Student: The starting design is a 64-residue minibinder against a bacterial DUF3365 domain-containing protein. How does it sit?

Target: MRSLVLCTAMLAAGGALAQDIDALKLDTREQALPVLPKVVKMMQDTVADKGVAGAIPVCKEKAPALLKARAEELGWTMRRVSLKTRNPERGTPDAWETAQLTSFDLRAAAGEPATALEVGEVVTQADGKRLFRYMRAIPVGDVCLSCHGDPADIAPELKAELAKSYPQDRATGYAKGQIRGALSVERPL

Starting design: SEEEEDDLEMAMRMMEELYKRLMRQVEEMAKNADDDDSDDADEVKRQMFLVQLFAADFDEVFFN

Co-folded model of the target and the binder:
């Protein structure tokens, strides 16, 4: 009798926390993600103006600047992380992020739509201040397979250029629908 | 009601559309190339490489 009541009380408490988390996930997603189509729009406009060759250096500079500017405007930390990094200095996950990326891989393999995978958690720091950590999975699309697929299928000239630019690149061997990485956000509460 | 595309899904769709358009441009160049003209063949190869490099750099932007 008492054990059943305790289980019911724990479920009720978990339900209330889940509602707070859902609202924070929605708000965080709605404020963070709109920068992504703006980056692609900038890339489209730059290609139309300068051609592909001229767009490459411009987009490499402007795309990260747009992401950084949005994070600064919000007062949040925003970064991309992956279990198989192309640039380990920027993309290496911490322990919590690693656990979430592993969970995304399992959930996608179990049939959950990779485009909808996200997670959020409230973390209380040592000083008592609270953070909300949010992650949104980024799946492998057709564009990504030109450089992330089976190494045997990557064109030799592109493989050589990737090895020069990213000598520690581990971001190969992906298939469509797998998880390439995730957007990782920390925001103060 | 119908499921709506969020901003990540929109960005991915927009990038797929850009990539497909660039690949079609290279394919059209290849169709119009003179088989006996090595400069045409070299230019098709160069444009293919640039589109593929652009796609790889876009991935780096999304993953740092």
């Amino acid at each position: 009798m008492r054990s059943l009541v305790l289980c019911t009380a724990m479920l009720a408490a978990g339900g209330a926390l889940a509602q707070d988390i859902d609202a924070l996930k929605l708000d965080t997603r709605e404020q963070a993600l709109p920068v992504l189509p703006k980056v692609v729009k900038m890339m489209q406009d730059t290609v139309a103006d300068k051609g592909v060759a001229g767009a490459i250096p411009v987009c490499k500079e402007k795309a990260p600047a747009l992401l950084k500017a949005r994070a600064e405007e919000l007062g949040w930390t925003m970064r991309r992380v992956s279990l198989k990094t192309r640039n380990p200095e920027r993309g290496t996950p911490d322990a919590w992020e690693t656990a979430q990326l592993t969970s995304f891989d399992l959930r996608a393999a179990a049939g959950e739509p990779a485009t909808a995978l996200e997670v959020g958690e409230v973390v209380t720091q040592a000083d008592g201040k609270r953070l909300f950590r949010y992650m949104r999975a980024i799946p492998v699309g057709d564009v990504c397979l030109s450089c992330h697929g089976d190494p045997a299928d990557i064109a030799p000239e592109l493989k050589a250029e990737l090895a020069k630019s990213y000598p520690q690149d581990r971001a190969t061997g992906y298939a469509k629908g797998q998880i390439r990485g995730a957007l990782s956000v920390e925001r103060p509460l | 009601s119908e499921e709506e595309e969020d901003d990540l899904e929109m960005a991915m769709r927009m990038m797929e559309e850009l990539y497909k358009r660039l690949m079609r441009q290279v394919e059209e160049m290849a169709k119009n190339a003179d088989d006996d003209d090595s400069d045409d063949a070299d230019e098709v190869k160069r444009q293919m490489f640039l589109v593929q490099l652009f796609a790889a750099d876009f991935d780096e932007v999304f993953f740092n």

Tutor: Its first helix lies along the target's Leu33 to Gln44 and reaches Val143. Its second covers the target's Val52 and Ile56, and its tail runs between Arg80, Ile138 and Arg180. These structures and binding outcomes are all computed, and none has been measured. We compare each mutant with the parent, the best design so far. Swapped residues are always the binder's, and their partners the target's.

Student: Take tyrosine in place of Asp7, which touches Leu33, Pro34 and Pro37, and valine in place of Phe54, which rests on Met43, Val47, Val52 and Ile56. Is binding preserved?

Tutor: No, it's predicted to fall, so the parent stays. Tyr7 keeps the same partners, but Val54 loses Met43 and Val47. Valine may be too short for this hydrophobic patch, though either swap could contribute.

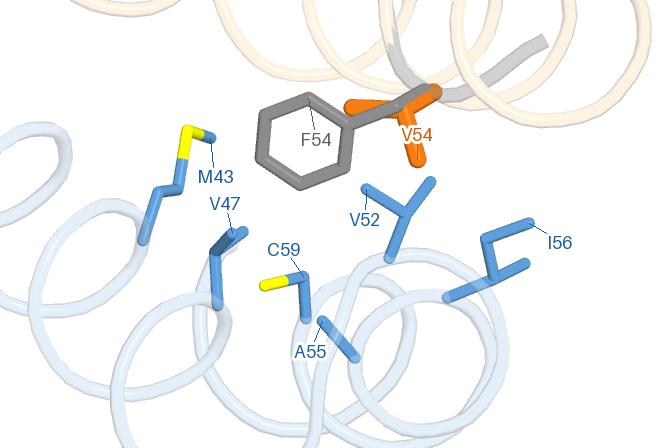
Valine in place of Phe54 near Met43, Val47, Val52 and Ile56, with the old side chain gray, the new one orange and target residues blue. Only one of the repeated predictions is pictured each time, with dashes for its possible hydrogen bonds; the description keeps to bonds found in a majority of the models.

Student: Try glutamate in place of Asp6, which forms a salt bridge with Arg136, and phenylalanine in place of Asp7, beside Leu33, Pro34 and Pro37. Mutant and parent bind about equally: true or false?

Tutor: False; the mutant is predicted to bind worse. Both positions keep their partners, while the binder's Leu8 loses Ile138. The cause is unclear, though both mutants with a ring at position 7 fall behind.

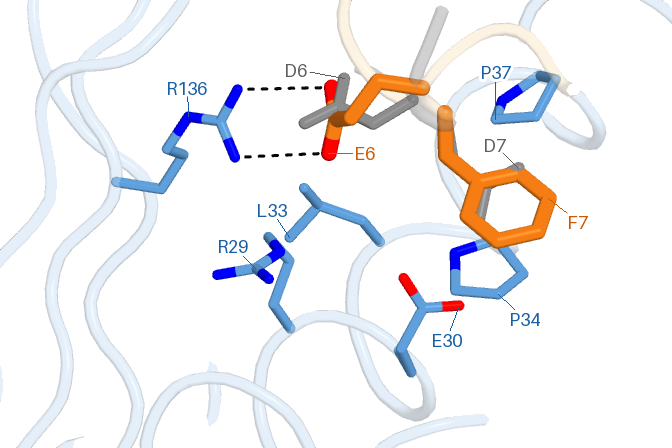
Glutamate in place of Asp6 and phenylalanine in place of Asp7, with the target's Leu33, Pro37 and Arg136.

Student: What's the effect of leucine in place of Phe58, against Met43, with valine in place of Glu60, which pairs with Arg90 and touches Tyr166?

Tutor: Neutral, by prediction, so the parent stays. Leu58 still meets Met43, and Val60 lies against Arg86 and Tyr166. The Arg90 salt bridge seems dispensable in this combination.

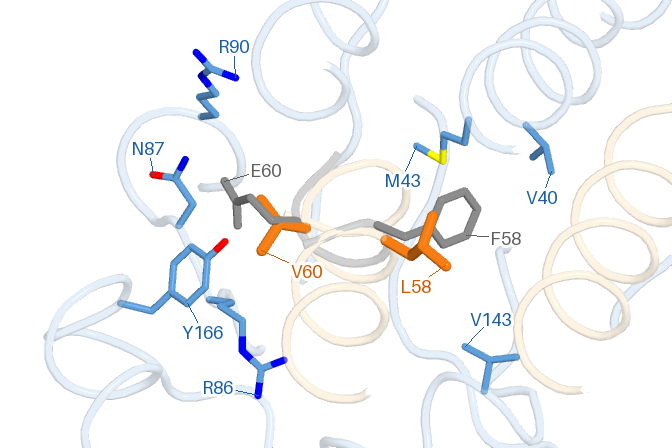
Leucine in place of Phe58 and valine in place of Glu60, with the target's Met43, Arg86, Arg90 and Tyr166.

Student: Leu8 touches Leu36, Arg136 and Ile138. Glu16 hydrogen-bonds to the backbone of Asp142 and Val143, despite sharing Asp142's charge. Which way does binding move with glutamate in place of Leu8 and arginine in place of Glu16?

Tutor: Downward, in the prediction. Glu8 gains a salt bridge with Arg136, while Arg16 touches Val143 without the hydrogen bonds. Burying a charge beside Leu36 and Ile138 may cost more than the bridge returns.

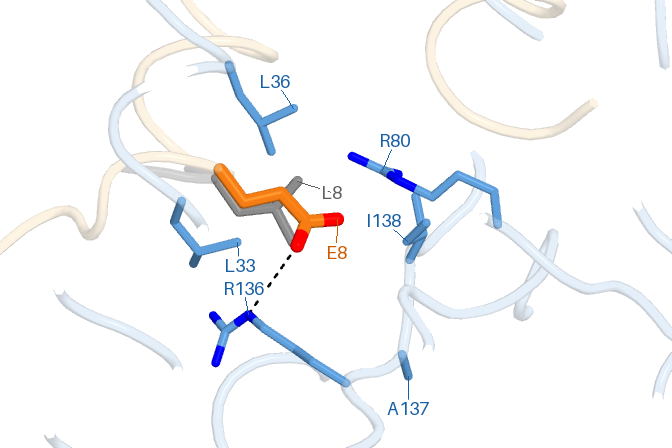
Glutamate in place of Leu8, with the target's Leu36, Arg136 and Ile138.

Student: Consider valine in place of Ala11, Met14 and Ala56. Ala11 meets Leu36 and Pro37; Met14 meets Pro37, Val40 and Lys41; Ala56 meets Cys147. Does this mutant outperform the parent?

Tutor: No, it's predicted to underperform. Val11 adds Val40 and Val56 adds Tyr166, but Val14 trades Pro37 and Lys41 for Gln44. Valine branches close to the backbone and suits helices poorly, which may matter here.

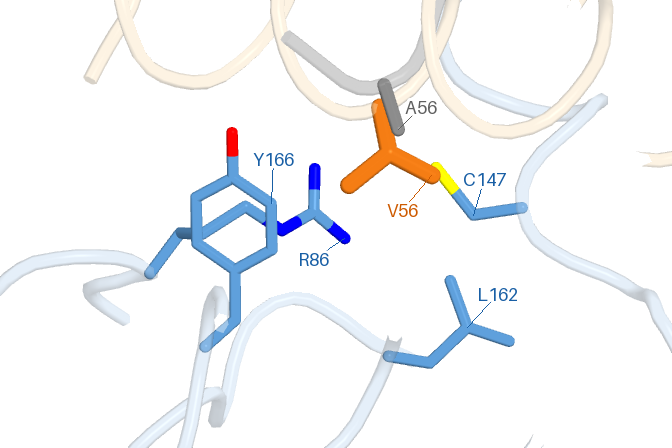
Valine in place of Ala56, with the target's Cys147 and Tyr166.

Student: Does binding survive histidine in place of Tyr19, proline in place of Ala56 and glutamine in place of Asn64? The originals touch Val143, Cys147, and Arg80 with Arg90, respectively.

Tutor: It's predicted to weaken. His19 and Pro56 keep their partners, while Gln64 only grazes the target. I suspect proline, which lacks the backbone hydrogen a helix needs, but it isn't tested alone.

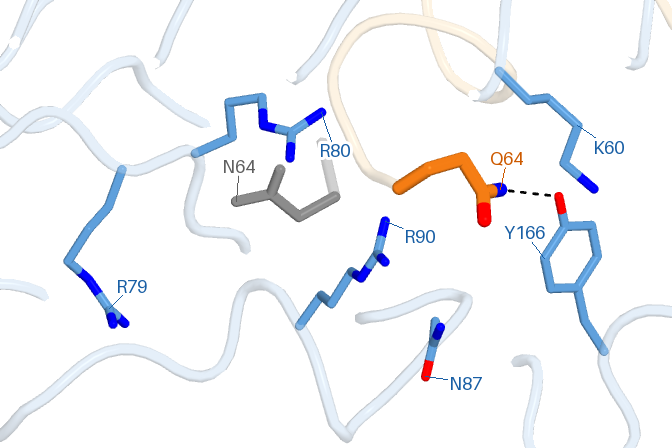
Glutamine in place of Asn64, with the target's Arg80, Asn87 and Arg90.

Student: Gln52 skims Ser146, Ala155 and Leu158, Ala55 skims Val143 and Ser146, and Ala56 touches Cys147. With phenylalanine in place of Gln52, isoleucine in place of Ala55 and leucine in place of Ala56, binding is about equal: true or false?

Tutor: True, as modelled, and the parent stays. Phe52 meets Ser146 and Leu158, Ile55 meets Val143 and Cys147, and Leu56 reaches Leu158 and Leu162. The binder's Phe62 loses its backbone hydrogen bond to Arg80, perhaps offsetting the extra packing.

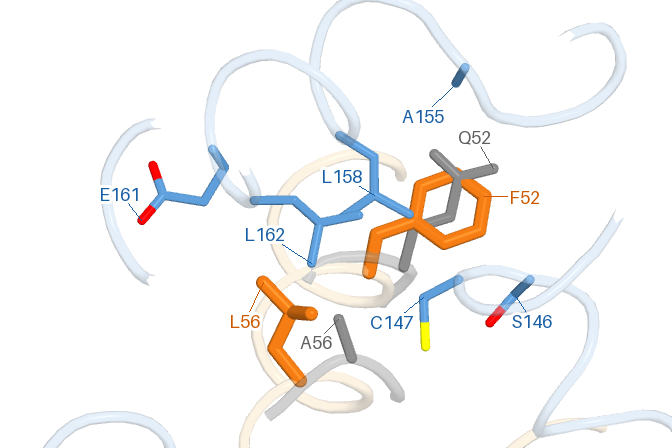
Phenylalanine in place of Gln52 and leucine in place of Ala56, with the target's Ser146, Leu158 and Leu162.

Student: What about arginine in place of Glu16, tyrosine in place of Phe58 and methionine in place of Phe63? The originals meet Asp142 and Val143, Met43, and Ile138 with Arg180, respectively.

Tutor: Neutral, the predictions say, so nothing carries forward. Arg16 keeps Val143, Tyr58 adds Cys144, and Met63 keeps Ile138 but loses Arg180. Since Arg16 is tolerated here, Glu8 looks the likelier cause of the earlier decline.

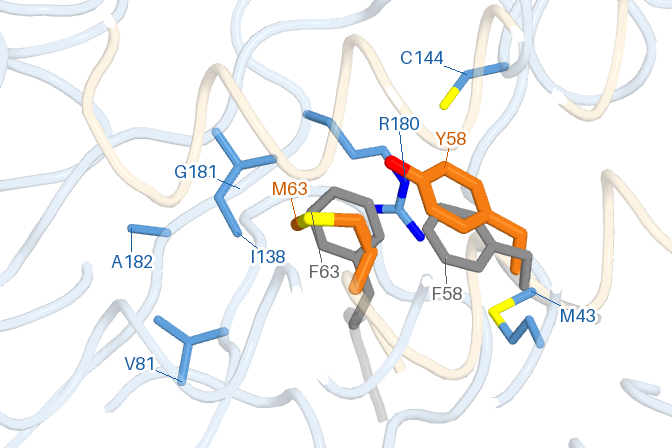
Tyrosine in place of Phe58 and methionine in place of Phe63, with the target's Met43, Ile138, Cys144 and Arg180.

Student: Where does binding go with methionine in place of Leu22, beside Val52, and in place of Phe54, on the patch from Met43 to Ile56?

Tutor: Predicted binding goes down. Met22 adds Val47, but Met54 retains only Val52. As with valine, the replacement covers less of the patch, suggesting that the broad ring matters.

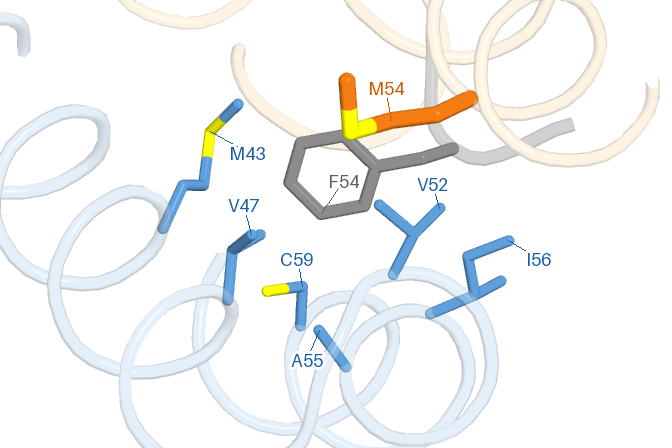
Methionine in place of Phe54, with the target's Met43, Val47, Val52 and Ile56.

Student: Tyr19 touches Val143, Phe49 lies against Glu157 and Glu161, and Ala55 is near Val143. Do asparagine in place of Tyr19, valine in place of Phe49 and aspartate in place of Ala55 beat the parent?

Tutor: No, they're expected to underperform. Val49 only brushes Glu157, while Asn19 and Asp55 both meet Val143. Polar groups against that hydrophobic side chain may be costly, as may the lost contact at 49.

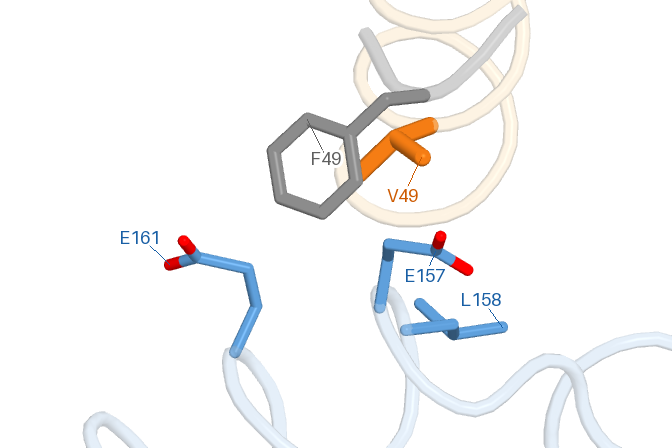
Valine in place of Phe49, with the target's Glu157 and Glu161.

Student: Is binding preserved with leucine in place of Asp6, Arg136's salt-bridge partner, and arginine in place of Leu8, which touches Leu36, Arg136 and Ile138?

Tutor: No, predicted binding drops sharply. Leu6 finds no lasting partner. Arg8 keeps Leu36 and hydrogen-bonds to Thr115's backbone, but loses Ile138 and sits near Arg136. Replacing attraction with repulsion there probably explains much of the fall.

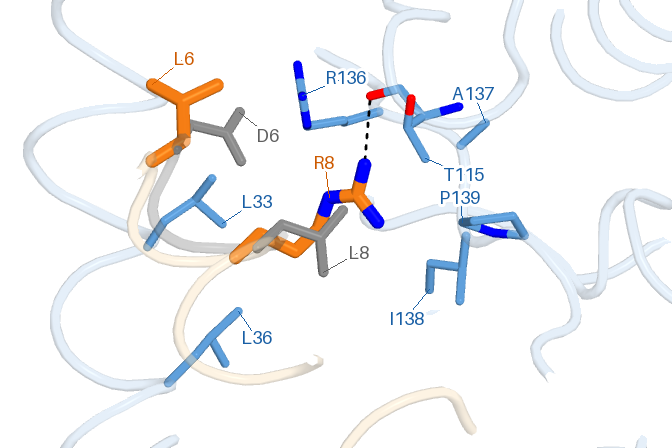
Leucine in place of Asp6 and arginine in place of Leu8, with the target's Leu36, Thr115, Arg136 and Ile138.

Student: Asp57 touches Lys60 and hydrogen-bonds to Tyr166; Phe63 meets Ile138 and Arg180. With isoleucine in place of Asp57 and tyrosine in place of Phe63, binding is about equal: true or false?

Tutor: False; this mutant is predicted to bind better and becomes the parent. Ile57 nestles against Ile56, Cys59 and Lys60, while the binder's Glu60 takes over bonding to Tyr166. Tyr63 keeps the ring's partners, adds Cys144 and hydrogen-bonds to Pro139's backbone. Either the hydrophobic fit or the new hydroxyl could be responsible.

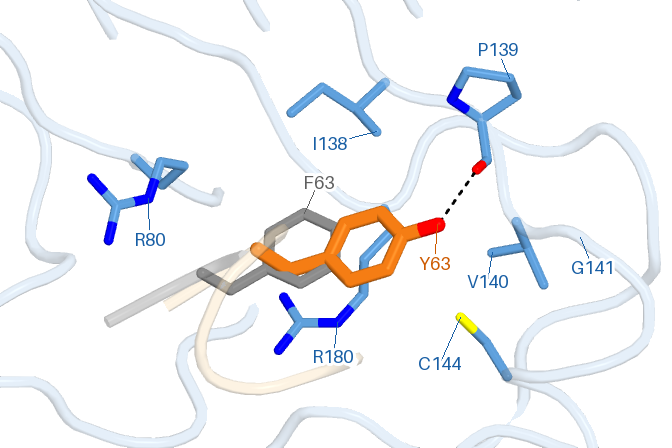
Tyrosine in place of Phe63, with the target's Ile138, Pro139, Cys144 and Arg180.

Student: On that parent, what's the effect of leucine in place of Asp6, paired with Arg136, plus serine in place of Glu60, bonded to Arg90 and Tyr166?

Tutor: Negative, as computed. Leu6 again lacks a partner, and Ser60 scarcely reaches Tyr166. Valine was tolerated at 60, which points toward the lost Arg136 bridge, although serine also sacrifices packing.

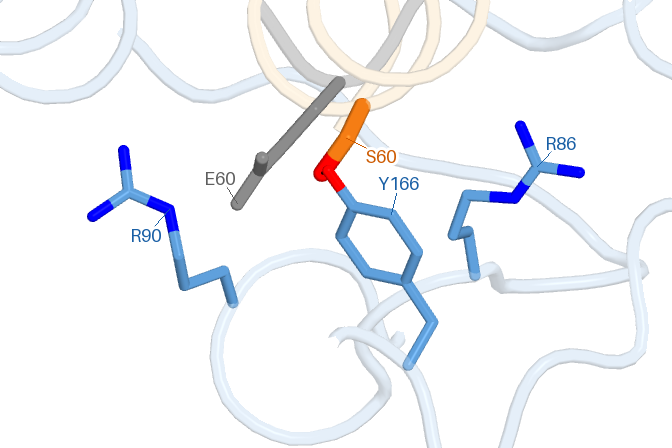
Serine in place of Glu60, with the target's Arg90 and Tyr166.

Student: Ala56 now just grazes Cys147 and Leu162, while Tyr63 meets Ile138, Pro139, Cys144 and Arg180. Which way do methionine in place of Ala56 and histidine in place of Tyr63 move binding?

Tutor: Predicted binding stays put, as does the parent. Met56 contacts Cys147, Leu158, Glu161 and Leu162. His63 keeps the ring contacts, trading the Pro139 hydrogen bond for a backbone one with Arg180. The site seems to accept different rings.

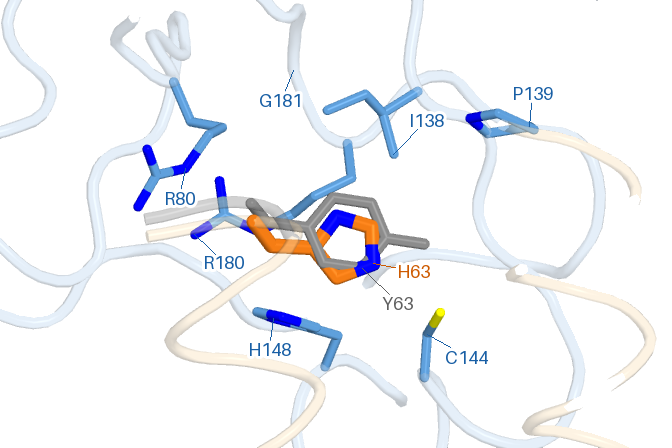
Histidine in place of Tyr63, with the target's Ile138, Pro139, Cys144 and Arg180.

Student: Take tyrosine in place of Leu8, against Leu36, Arg136 and Ile138, and aspartate in place of Asn64, which touches Arg80 and bonds to Asn87's backbone. Does that outperform the parent?

Tutor: No, it's modelled as weaker. Asp64 leaves Arg80 but gains an Arg180 salt bridge and a bond to Arg86's backbone. Tyr8 trades Arg136 for Leu33, and the binder's Met12 loses Pro139. The ring may be too bulky there, though the swaps aren't separated.

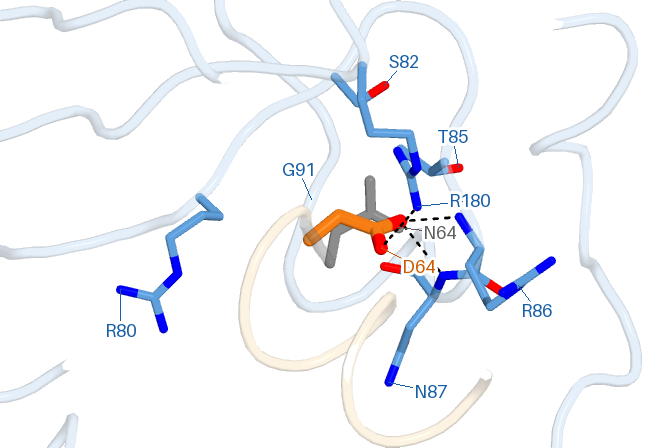
Aspartate in place of Asn64, with the target's Arg80, Arg86, Asn87 and Arg180.

Student: Is binding preserved with tyrosine in place of Phe49, against Glu157 and Glu161, and valine in place of Ala55, near Val143 and Ser146?

Tutor: Yes, essentially, in the prediction; the parent stays. Tyr49 keeps only Glu157, and Val55 settles against Val143. These modest changes may balance out.

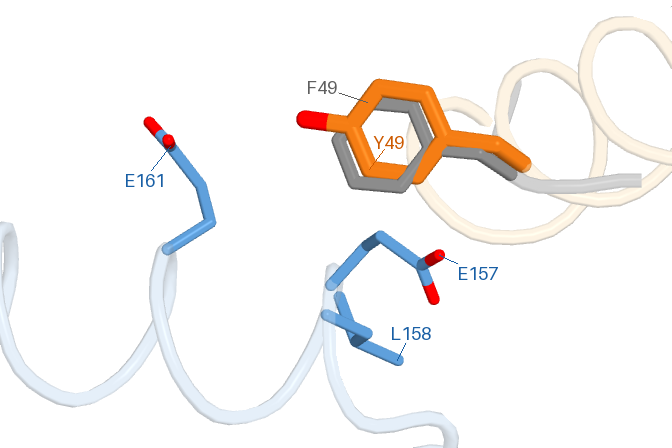
Tyrosine in place of Phe49, with the target's Glu157 and Glu161.

Student: Phe49 faces those glutamates, Phe58 touches Val40 and Met43, and Asn64 meets Arg80 and Asn87. With arginine in place of Phe49, leucine in place of Phe58 and glutamine in place of Asn64, binding is about equal: true or false?

Tutor: False; predicted binding improves, and this becomes the parent. Arg49 forms a salt bridge with Glu161, and Leu58 keeps Met43. Gln64 touches Arg80 and Arg90, its backbone bonding to those of Arg86 and Asn87. A positive charge plausibly suits the acidic patch, but no swap earns sole credit.

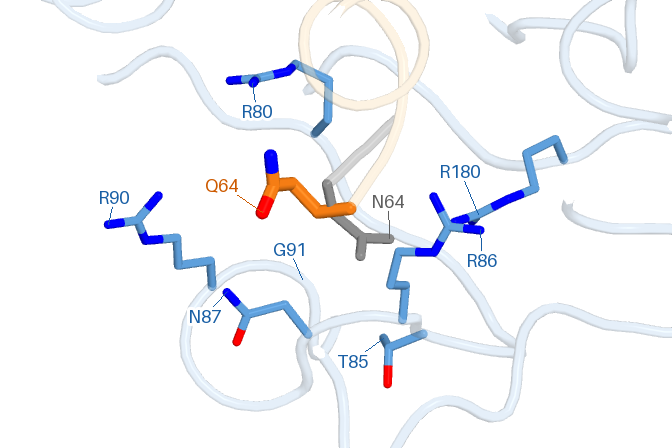
Glutamine in place of Asn64, with the target's Arg80, Arg86, Asn87 and Arg90.

Student: Tyr19 touches Val143, while Gln47 and Ala56 have no consistent partners. What's the effect of histidine in place of Tyr19, tyrosine in place of Gln47 and isoleucine in place of Ala56?

Tutor: Neutral, by prediction, so the parent stays. His19 keeps Val143, Tyr47 reaches Val52, and Ile56 meets Leu158, Glu161 and Leu162. Again, extra packing around Leu158 seems to buy little.

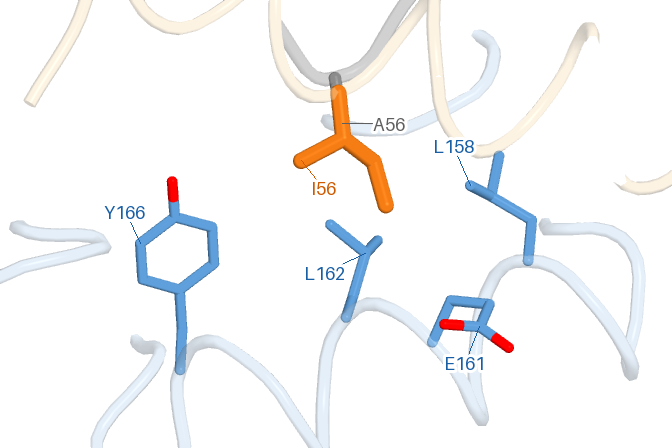
Isoleucine in place of Ala56, with the target's Leu158, Glu161 and Leu162.

Student: Which design is best overall?

Tutor: The one carrying Arg49, Ile57, Leu58, Tyr63 and Gln64. It's predicted to bind better than the start, with a confidently modelled interface.

Final design: SEEEEDDLEMAMRMMEELYKRLMRQVEEMAKNADDDDSDDADEVKRQMRLVQLFAAILDEVFYQ

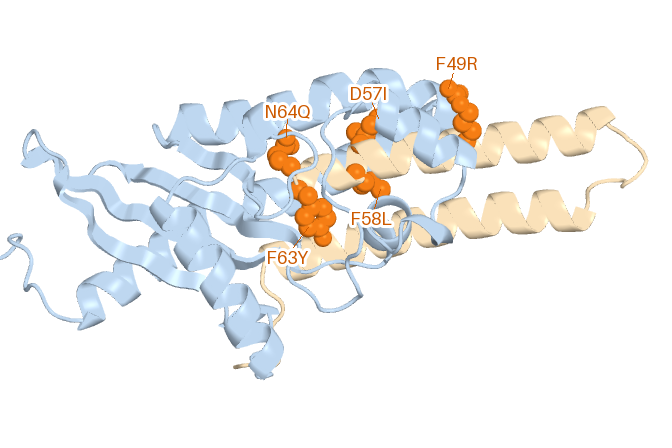
The final complex, with the target pale blue, the binder pale orange and side chains that differ from the start as orange spheres.

Student: So what does this target want from a binder?

Tutor: With the caution that every swap came with others, the predictions favor aspartate at binder position 6 for the target's Arg136, and leucine at 8 beside Ile138. They favor phenylalanine at 54 and isoleucine at 57 on the hydrophobic surface around Met43 and Ile56, and a positive charge at 49 facing Glu161. In the tail, they favor a ring such as tyrosine at 63, between Ile138 and Arg180, and glutamine at 64 along the target's Arg86 and Asn87. Position 58 accepts leucine or a ring.

They disfavor losing the acid at 6, charge or bulk at 8 and less surface coverage at 54, and more tentatively rings at 7, proline in the second helix and charge against the target's Val143. Larger hydrophobic side chains at 52, 55 and 56 add contacts without a predicted gain.